Designing a minibinder against a CATRA system-associated protein

The target was a CATRA system-associated protein from Micromonospora, possibly a single domain of it.

Target sequence: MDHAESWDAETISDALDLLQDMVLWDLVPERWEHIGLLLSRLEVALATGEADEARDVVVQLELSGPVRANRIGSAEKSGIPEPILERRNTLVHSLTGERDLQSRDQQDTSRTGVGRGDRPDR

Starting binder sequence: SISVYEALAIIGTEFKRWLRENLDKGILTARTVLRLIRLFKEFYRKVMEEVDKIPKGLSEEERRRRSMRILRRHLPVFLRKVAEVAAQ

This is the structural model for those sequences.
């Protein structure tokens, strides 16, 4: 369960889709507090390279979110609180950067063939 | 009679409960649960896209009947895809 083997593009894509949807959620305060704790876990998992933990957190976020476009049934529900929105925005930035790095690493097979002389010239 | 929104909420809630139970039992992996959630989101979106096309000039009962027909048509396709992914 190594850091390098576990960050797959599918999980990153699912996390980004989830974080995009989250700005549209209406939840009661207790569920927003739970979402905030899960986002903190996701931040730590990304910073420490714990890809299995990241996937588990994304699962928990997906299972904690609403099923449908909101049907207003409670005055206590609110949209995404500002502190959670800022954390969500930071995570979107970090995940987009990780996706970019993975794309570059996966593509550059032809450069290894060109650099035989141990000089990265053309 | 229930609305398509109520029906989708029931289906989604039962689906998420099923996912959590099978994840906890070790029958489904986290990766498979994410794929199954993606299938549900796609199913939900397809149903609602067609529901949004129902003419607004129809009675509420006729709109309800048409929306439920749309749901009944898409639901077996979704469940078959769920069975296929869950078997992998």
């Amino acid at each position: 369960m190594d850091h390098a083997e576990s960050w797959d593009a599918e999980t990153i894509s699912d996390a980004l889709d989830l974080l995009q949807d989250m700005v549209l959620w209406d939840l009661v305060p207790e569920r927003w507090e739970h979402i905030g704790l899960l986002l903190s876990r996701l931040e730590v998992a990304l910073a420490t390279g714990e890809a299995d933990e990241a996937r588990d957190v994304v699962v928990q976020l997906e299972l904690s979110g609403p099923v449908r476009a909101n049907r207003i049934g409670s005055a206590e529900k609110s949209g995404i609180p500002e502190p959670i929105l800022e954390r969500r925005n930071t995570l979107v930035h970090s995940l987009t950067g990780e996706r970019d790095l993975q794309s570059r690493d996966q593509q550059d097979t032809s450069r290894t063939g060109v650099g035989r002389g141990d000089r990265p010239d053309r | 009679s229930i609305s398509v929104y109520e029906a989708l909420a029931i289906i989604g809630t039962e689906f998420k409960r099923w996912l959590r139970e099978n994840l906890d039992k070790g029958i489904l992996t986290a990766r498979t649960v994410l794929r199954l959630i993606r299938l549900f989101k796609e199913f939900y979106r397809k149903v609602m896209e067609e529901v949004d096309k129902i003419p607004k000039g129809l009675s509420e009962e006729e709109r309800r009947r048409r929306s439920m027909r749309i749901l009944r048509r898409h639901l077996p396709v979704f469940l078959r895809k769920v069975a296929e992914v869950a078997a992998q």

All structures and binding changes here were computed, not measured, and reflect how a structure prediction model rated each variant's interface.

The first variant, Lys16Asn in the binder's first helix, was predicted to bind about as tightly as the starting design. Lysine had hydrogen-bonded to the backbone of the target's Glu62 and Gly65 while resting against Leu63. The shorter asparagine kept only the Leu63 contact, and the binder's Arg31 gained a salt bridge to target Glu10. The backbone bonds seemed dispensable or compensated, and the starting sequence remained the working design.

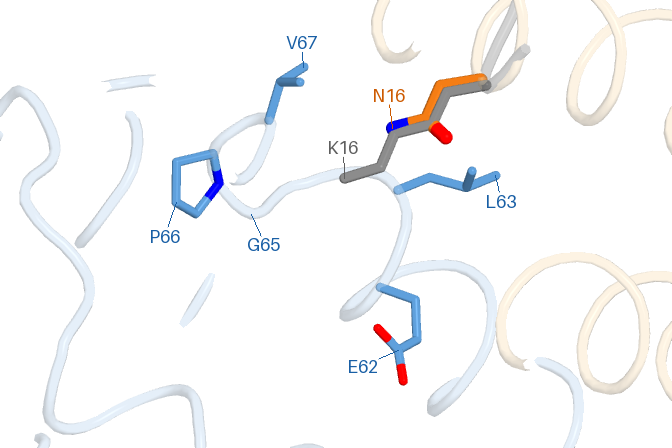
Lys16Asn near target Glu62, Leu63 and Gly65, with the old side chain gray, the new one orange and target residues blue. These views use one predicted model apiece and draw its polar contacts as dashes; the text goes by what most predictions agree on, which may be fewer bonds.

With Lys41Gln, in the second helix, predicted affinity was far lower. Lysine had formed a salt bridge with the target's Glu62, and without it the model could not place the binder reliably. Glutamine can hydrogen-bond but has no charge, so the positive charge was probably what mattered.

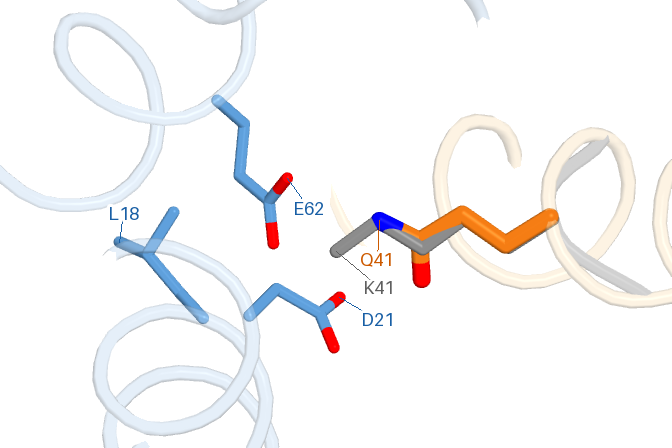
Lys41Gln laid onto the earlier design's pose, with target Leu18, Asp21 and Glu62.

Computed binding went down with Arg20Tyr, in the first helix. Arginine had hydrogen-bonded to target Gln60 and lain against Leu63, whereas tyrosine kept only the latter contact. A rigid ring may have fitted here less well than a flexible chain.

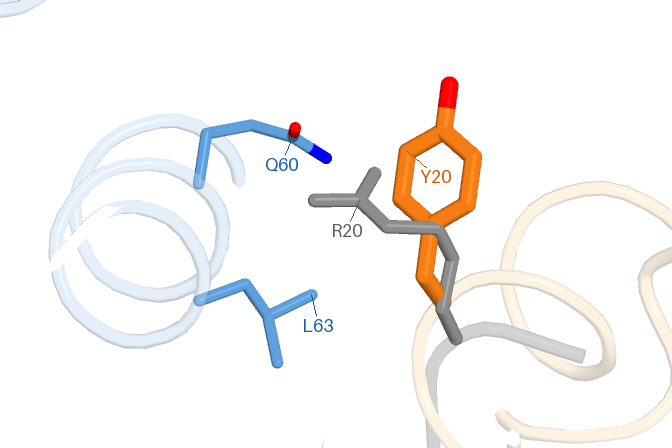
Arg20Tyr beside target Gln60 and Leu63.

Glu6Arg left predicted affinity essentially unchanged and was not kept. Neither side chain made lasting contact with the target, which probably explains why reversing a charge in this part of the first helix mattered so little.

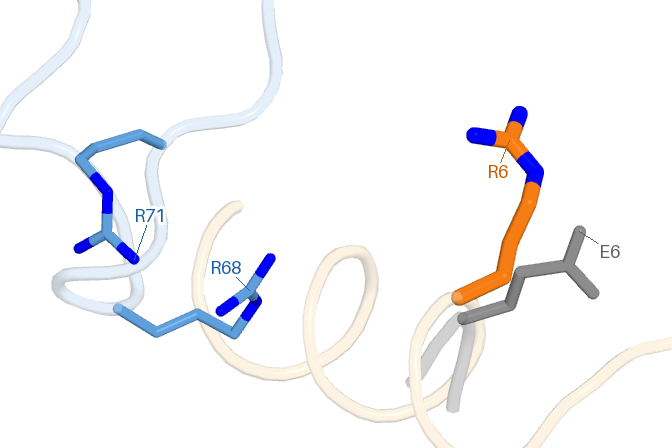
Glu6Arg with target Arg68 and Arg71.

The Ala30Phe variant was predicted to bind much more weakly. The small alanine, in the second helix, had sat against the target's Arg55. With phenylalanine no dependable arrangement of the complex emerged, suggesting that a large ring could not be accommodated there.

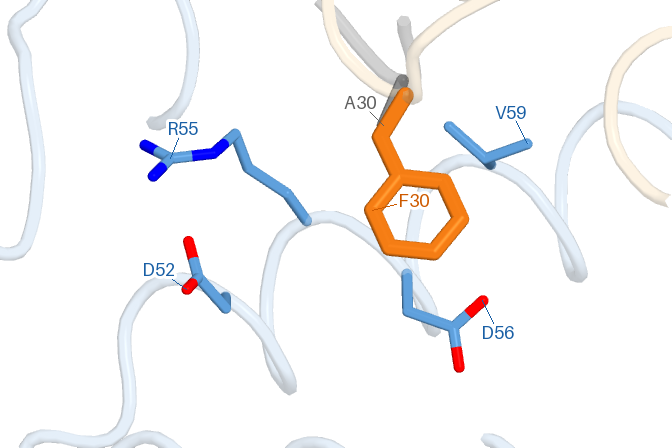
Ala30Phe with target Asp52, Arg55, Asp56 and Val59.

For Ile37Tyr, also in the second helix, predicted affinity was lower. Both residues pressed against target Glu62. Elsewhere, the binder's Lys16 lost its hydrogen bond to the Glu62 backbone, while its Arg31 gained a salt bridge to target Glu10. Those same shifts had accompanied Lys16Asn without a net cost, so the bulk of tyrosine was the likelier problem.

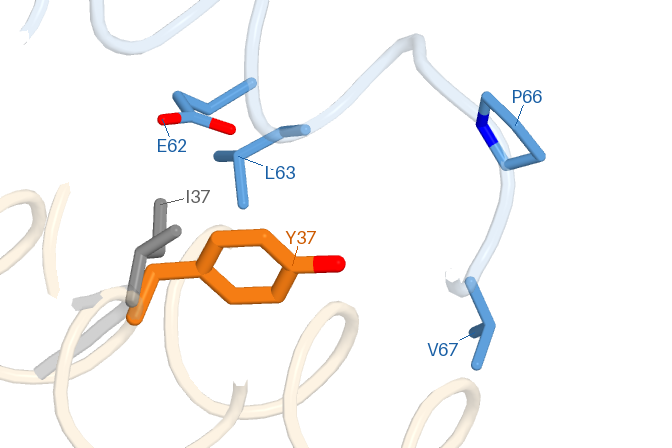
Ile37Tyr with target Glu62, Leu63, Pro66 and Val67.

Leu34Glu sent computed binding sharply down. Leucine, on the second helix, had nestled against the target's Val58 and Val59, and the variant had no convincing docked position. Burying a carboxylate against nonpolar side chains strips away its water and offers nothing in return, a likely reason for the loss.

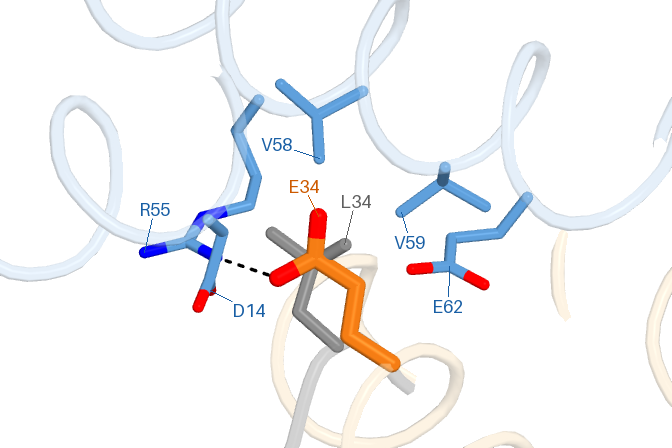
Leu34Glu with target Asp14, Arg55, Val58, Val59 and Glu62.

Tyr5Glu made no appreciable difference to predicted affinity and was set aside. Near the start of the first helix, tyrosine had only grazed target Arg68, and glutamate only grazed Ala69. The binder's Arg31 again paired with target Glu10, without evident benefit.

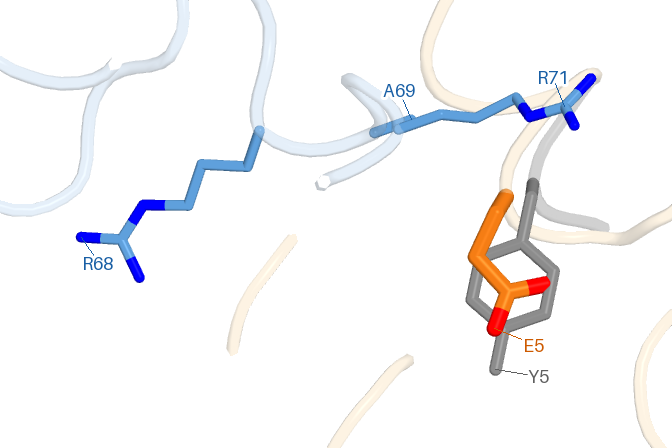
Tyr5Glu with target Arg68, Ala69 and Arg71.

With Leu34His, the binder was predicted to bind far more weakly. Histidine gave up leucine's contacts with target Val58 and Val59, instead leaning on Asp14 and hydrogen-bonding to it. A new polar bond apparently could not replace the hydrophobic packing.

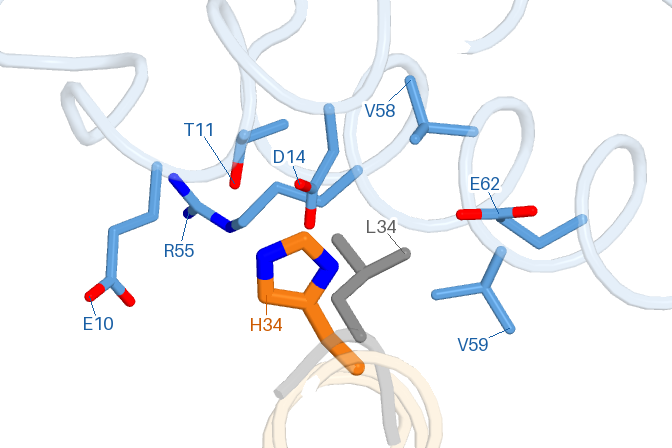
Leu34His with target Asp14, Val58, Val59 and their neighbors.

Predicted affinity was much lower for Arg38Glu. Arginine, in the second helix, had lain along the target's Glu10 and formed salt bridges with both Glu10 and Asp14. Glutamate lost these and brought a negative charge close to target Asp14 and Glu62, so attraction to this acidic patch presumably became repulsion.

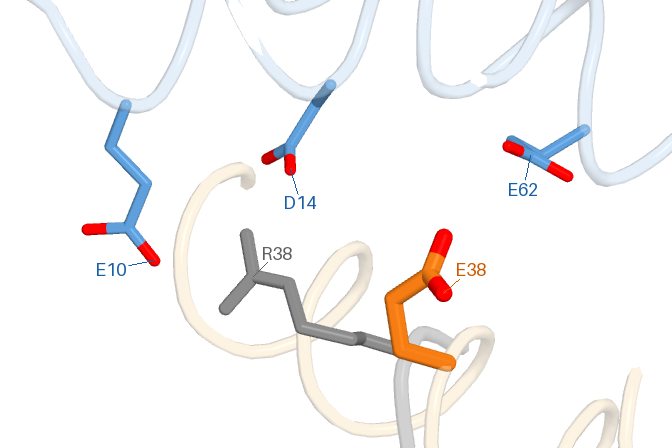
Arg38Glu with target Glu10, Asp14 and Glu62.

Computed binding held steady with Ser3Pro, which was not adopted. The position lay in a loop at the binder's N-terminus, and neither residue consistently reached the target. Proline restricts the backbone, but that seemed harmless here.

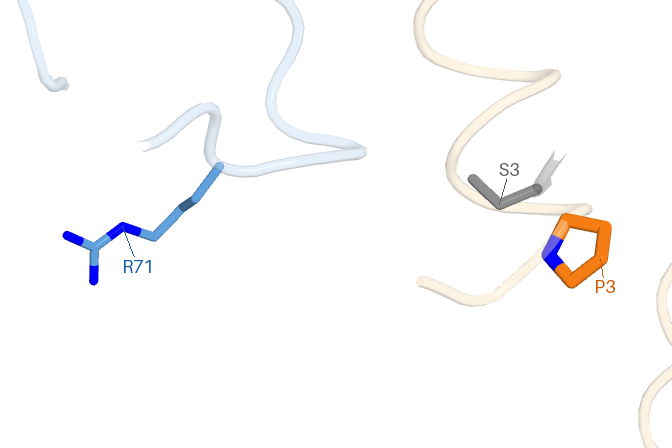
Ser3Pro with target Arg71.

The Arg20Gln variant was predicted to bind more tightly and became the working design. Glutamine stayed against target Leu63 but lacked arginine's hydrogen bond to Gln60, so the contacts did not explain the gain. They did suggest that losing this bond had not, by itself, been the trouble with tyrosine. A neutral, flexible side chain may simply have sat more comfortably here.

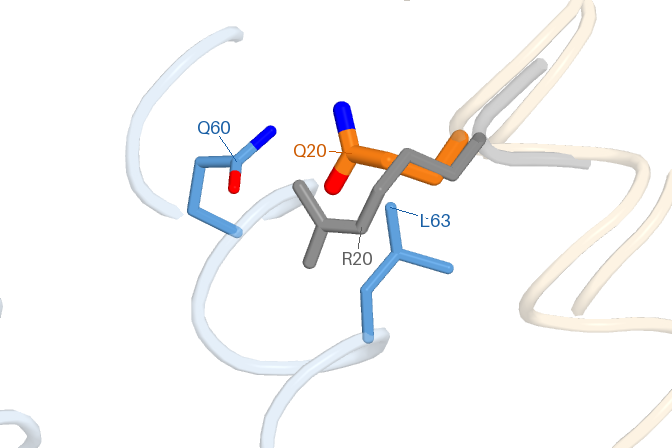
Arg20Gln beside target Gln60 and Leu63.

Leu34Val lowered predicted affinity greatly. In the working design, leucine touched the target's Arg55, Val58 and Val59, but valine reached only Val59. The binder's Arg31 also came off target Arg55 and paired with Glu10, while its Ala30 picked up a contact with target Val59. Taken with the glutamate and histidine variants, this implied that position 34 needed leucine's reach and shape as well as its nonpolar character.

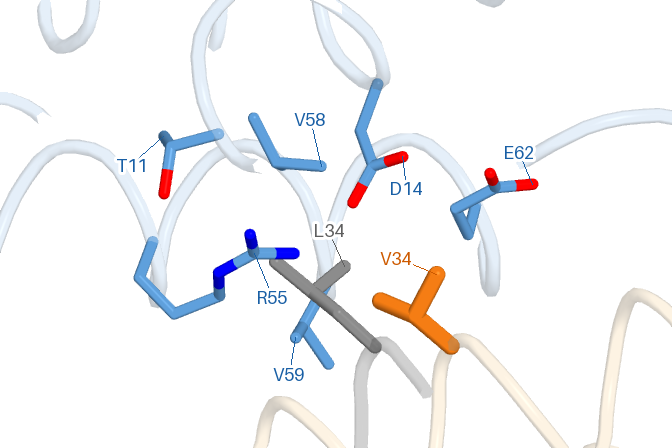
Leu34Val with target Arg55, Val58, Val59 and their neighbors.

Computed binding fell steeply with Gln20Val. Valine touched target Leu63 just as glutamine had, so again the contacts gave no explanation. Valine branches next to the backbone and is less at home in a helix, which may have contributed. A nonpolar neighbor on the target evidently did not guarantee that a nonpolar residue would suit.

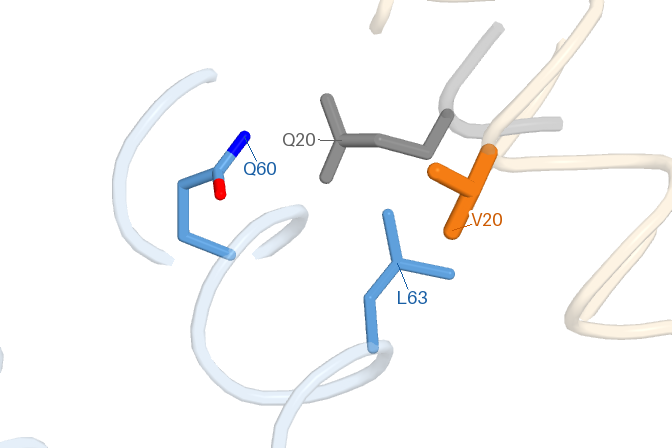
Gln20Val beside target Gln60 and Leu63.

Predicted affinity was higher with Gly12Glu, in the first helix. Glycine had merely brushed target Val67, in a loop. Glutamate lay against Val67 and Arg68, hydrogen-bonded to the Arg68 backbone and formed a salt bridge with its side chain. The binder's Phe40 lost contact with target Val67, its Lys41 now touched target Arg68, and both its lysines at 16 and 41 lay near that arginine's like charge. The new acid probably held the loop and eased this crowding of positive charges, and replacing glycine may also have steadied the helix. The mutation joined Arg20Gln in the working design.

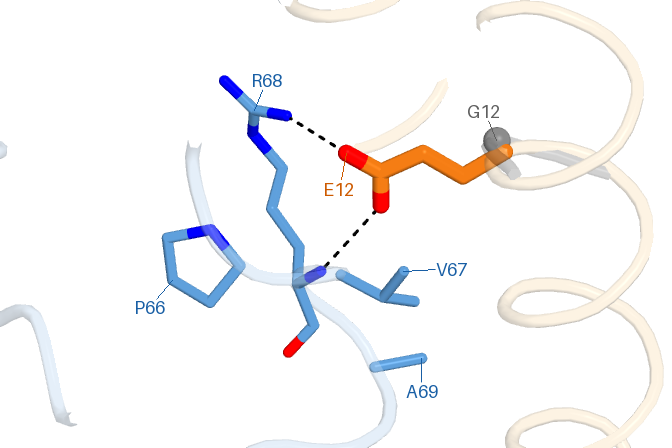
Gly12Glu with target Pro66, Val67, Arg68 and Ala69.

The Tyr44Arg variant was predicted to bind more weakly. Tyrosine, on the second helix, had rested against the target's Arg68 and Ala69. Arginine touched only Arg68, setting one positive charge beside another. The binder's Glu12 also lost its salt bridge to that residue, and its Lys16 lost the bond to the target's Gly65 backbone. Repulsion may have unsettled the loop.

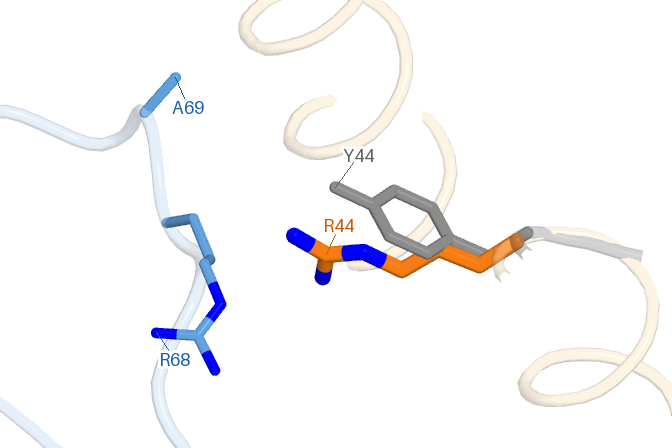
Tyr44Arg with target Arg68 and Ala69.

For Ala30Asn, predicted affinity stayed about level, and alanine was retained. Asparagine kept the contact with target Arg55, extended to Asp56 and Val59, and hydrogen-bonded to Asp56. The site thus seemed to have room for a modest side chain, though not for phenylalanine. The extra contacts may only have repaid the cost of taking a polar group out of water.

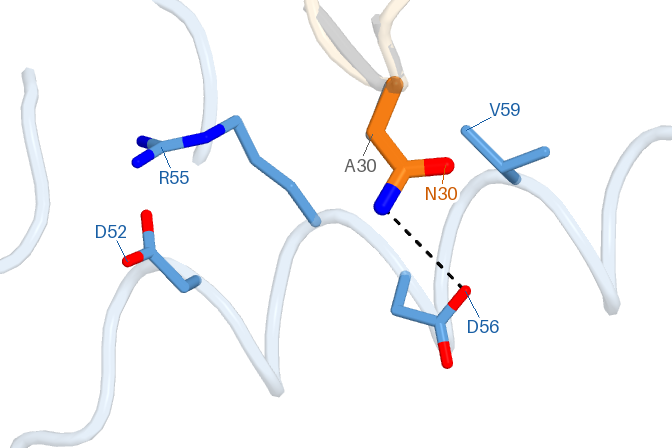
Ala30Asn with target Asp52, Arg55, Asp56 and Val59.

Tyr44Phe left computed binding much as it was and was not carried forward. Phenylalanine covered target Arg68 and Ala69 just as tyrosine did. Together with the arginine result, this suggested that the uncharged ring was useful and the hydroxyl optional.

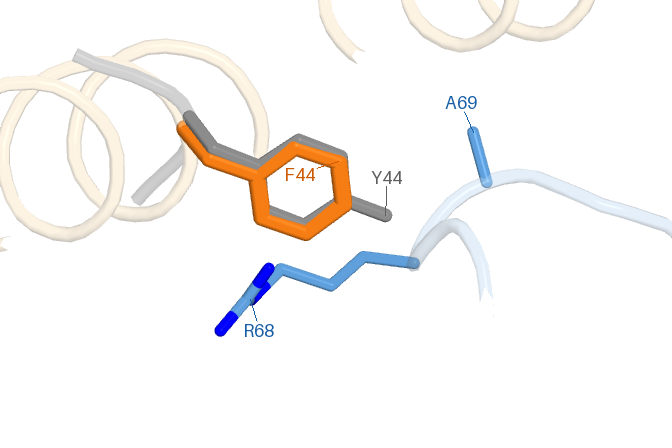
Tyr44Phe with target Arg68 and Ala69.

With Lys16Tyr, predicted affinity dropped. Tyrosine kept the contact with target Leu63, traded the hydrogen bond to the Gly65 backbone for one to Arg68, and removed a like charge near that arginine. The binder's Ala9 also met target Ala69, and its Arg38 bonded to the target's Glu10 backbone. These seemingly helpful changes did not account for the loss. Since asparagine had been tolerated, albeit in the starting design, the ring's bulk was a possible cause.

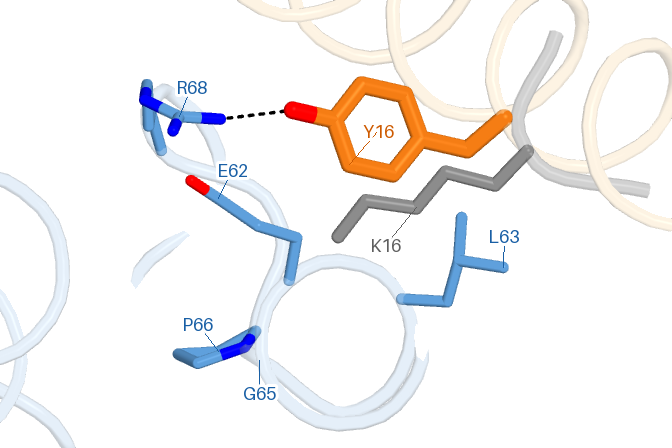
Lys16Tyr with target Glu62, Leu63, Gly65, Pro66 and Arg68.

The best design overall carried Gly12Glu and Arg20Gln. It was predicted to bind much more tightly than the starting design, and its interface was modelled with confidence.

Final binder sequence: SISVYEALAIIETEFKRWLQENLDKGILTARTVLRLIRLFKEFYRKVMEEVDKIPKGLSEEERRRRSMRILRRHLPVFLRKVAEVAAQ

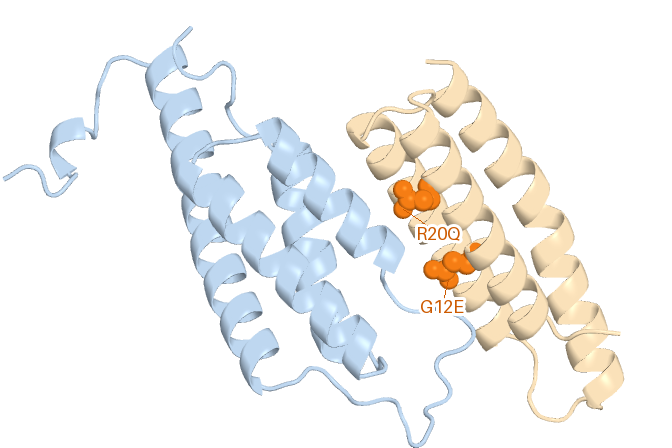
The final complex, with the target pale blue, the binder pale orange and the side chains at positions 12 and 20 as orange spheres.

The predictions favored a binder whose second helix supplied a nonpolar center flanked by positive charges. Leu34 fitted the target's Val58 and Val59, and charged, polar or shorter replacements all fared badly. Binder position 38 called for a positive side chain facing target Glu10 and Asp14, and position 41 for one facing Glu62. The binder's Leu19, Val33, Arg31 and Arg35 also made contacts but were never varied.

Toward the target's loop, the predictions favored glutamate at binder position 12 to pair with Arg68, and an aromatic ring rather than a positive charge at 44. Beside target Leu63, glutamine was the best residue tried at binder position 20, and valine was a poor choice. Large rings were disfavored at binder positions 16, 20, 30 and 37, while changes at 3, 5 and 6 mattered little. Throughout, matching shape and charge to the target was a better guide to predicted affinity than simply adding contacts.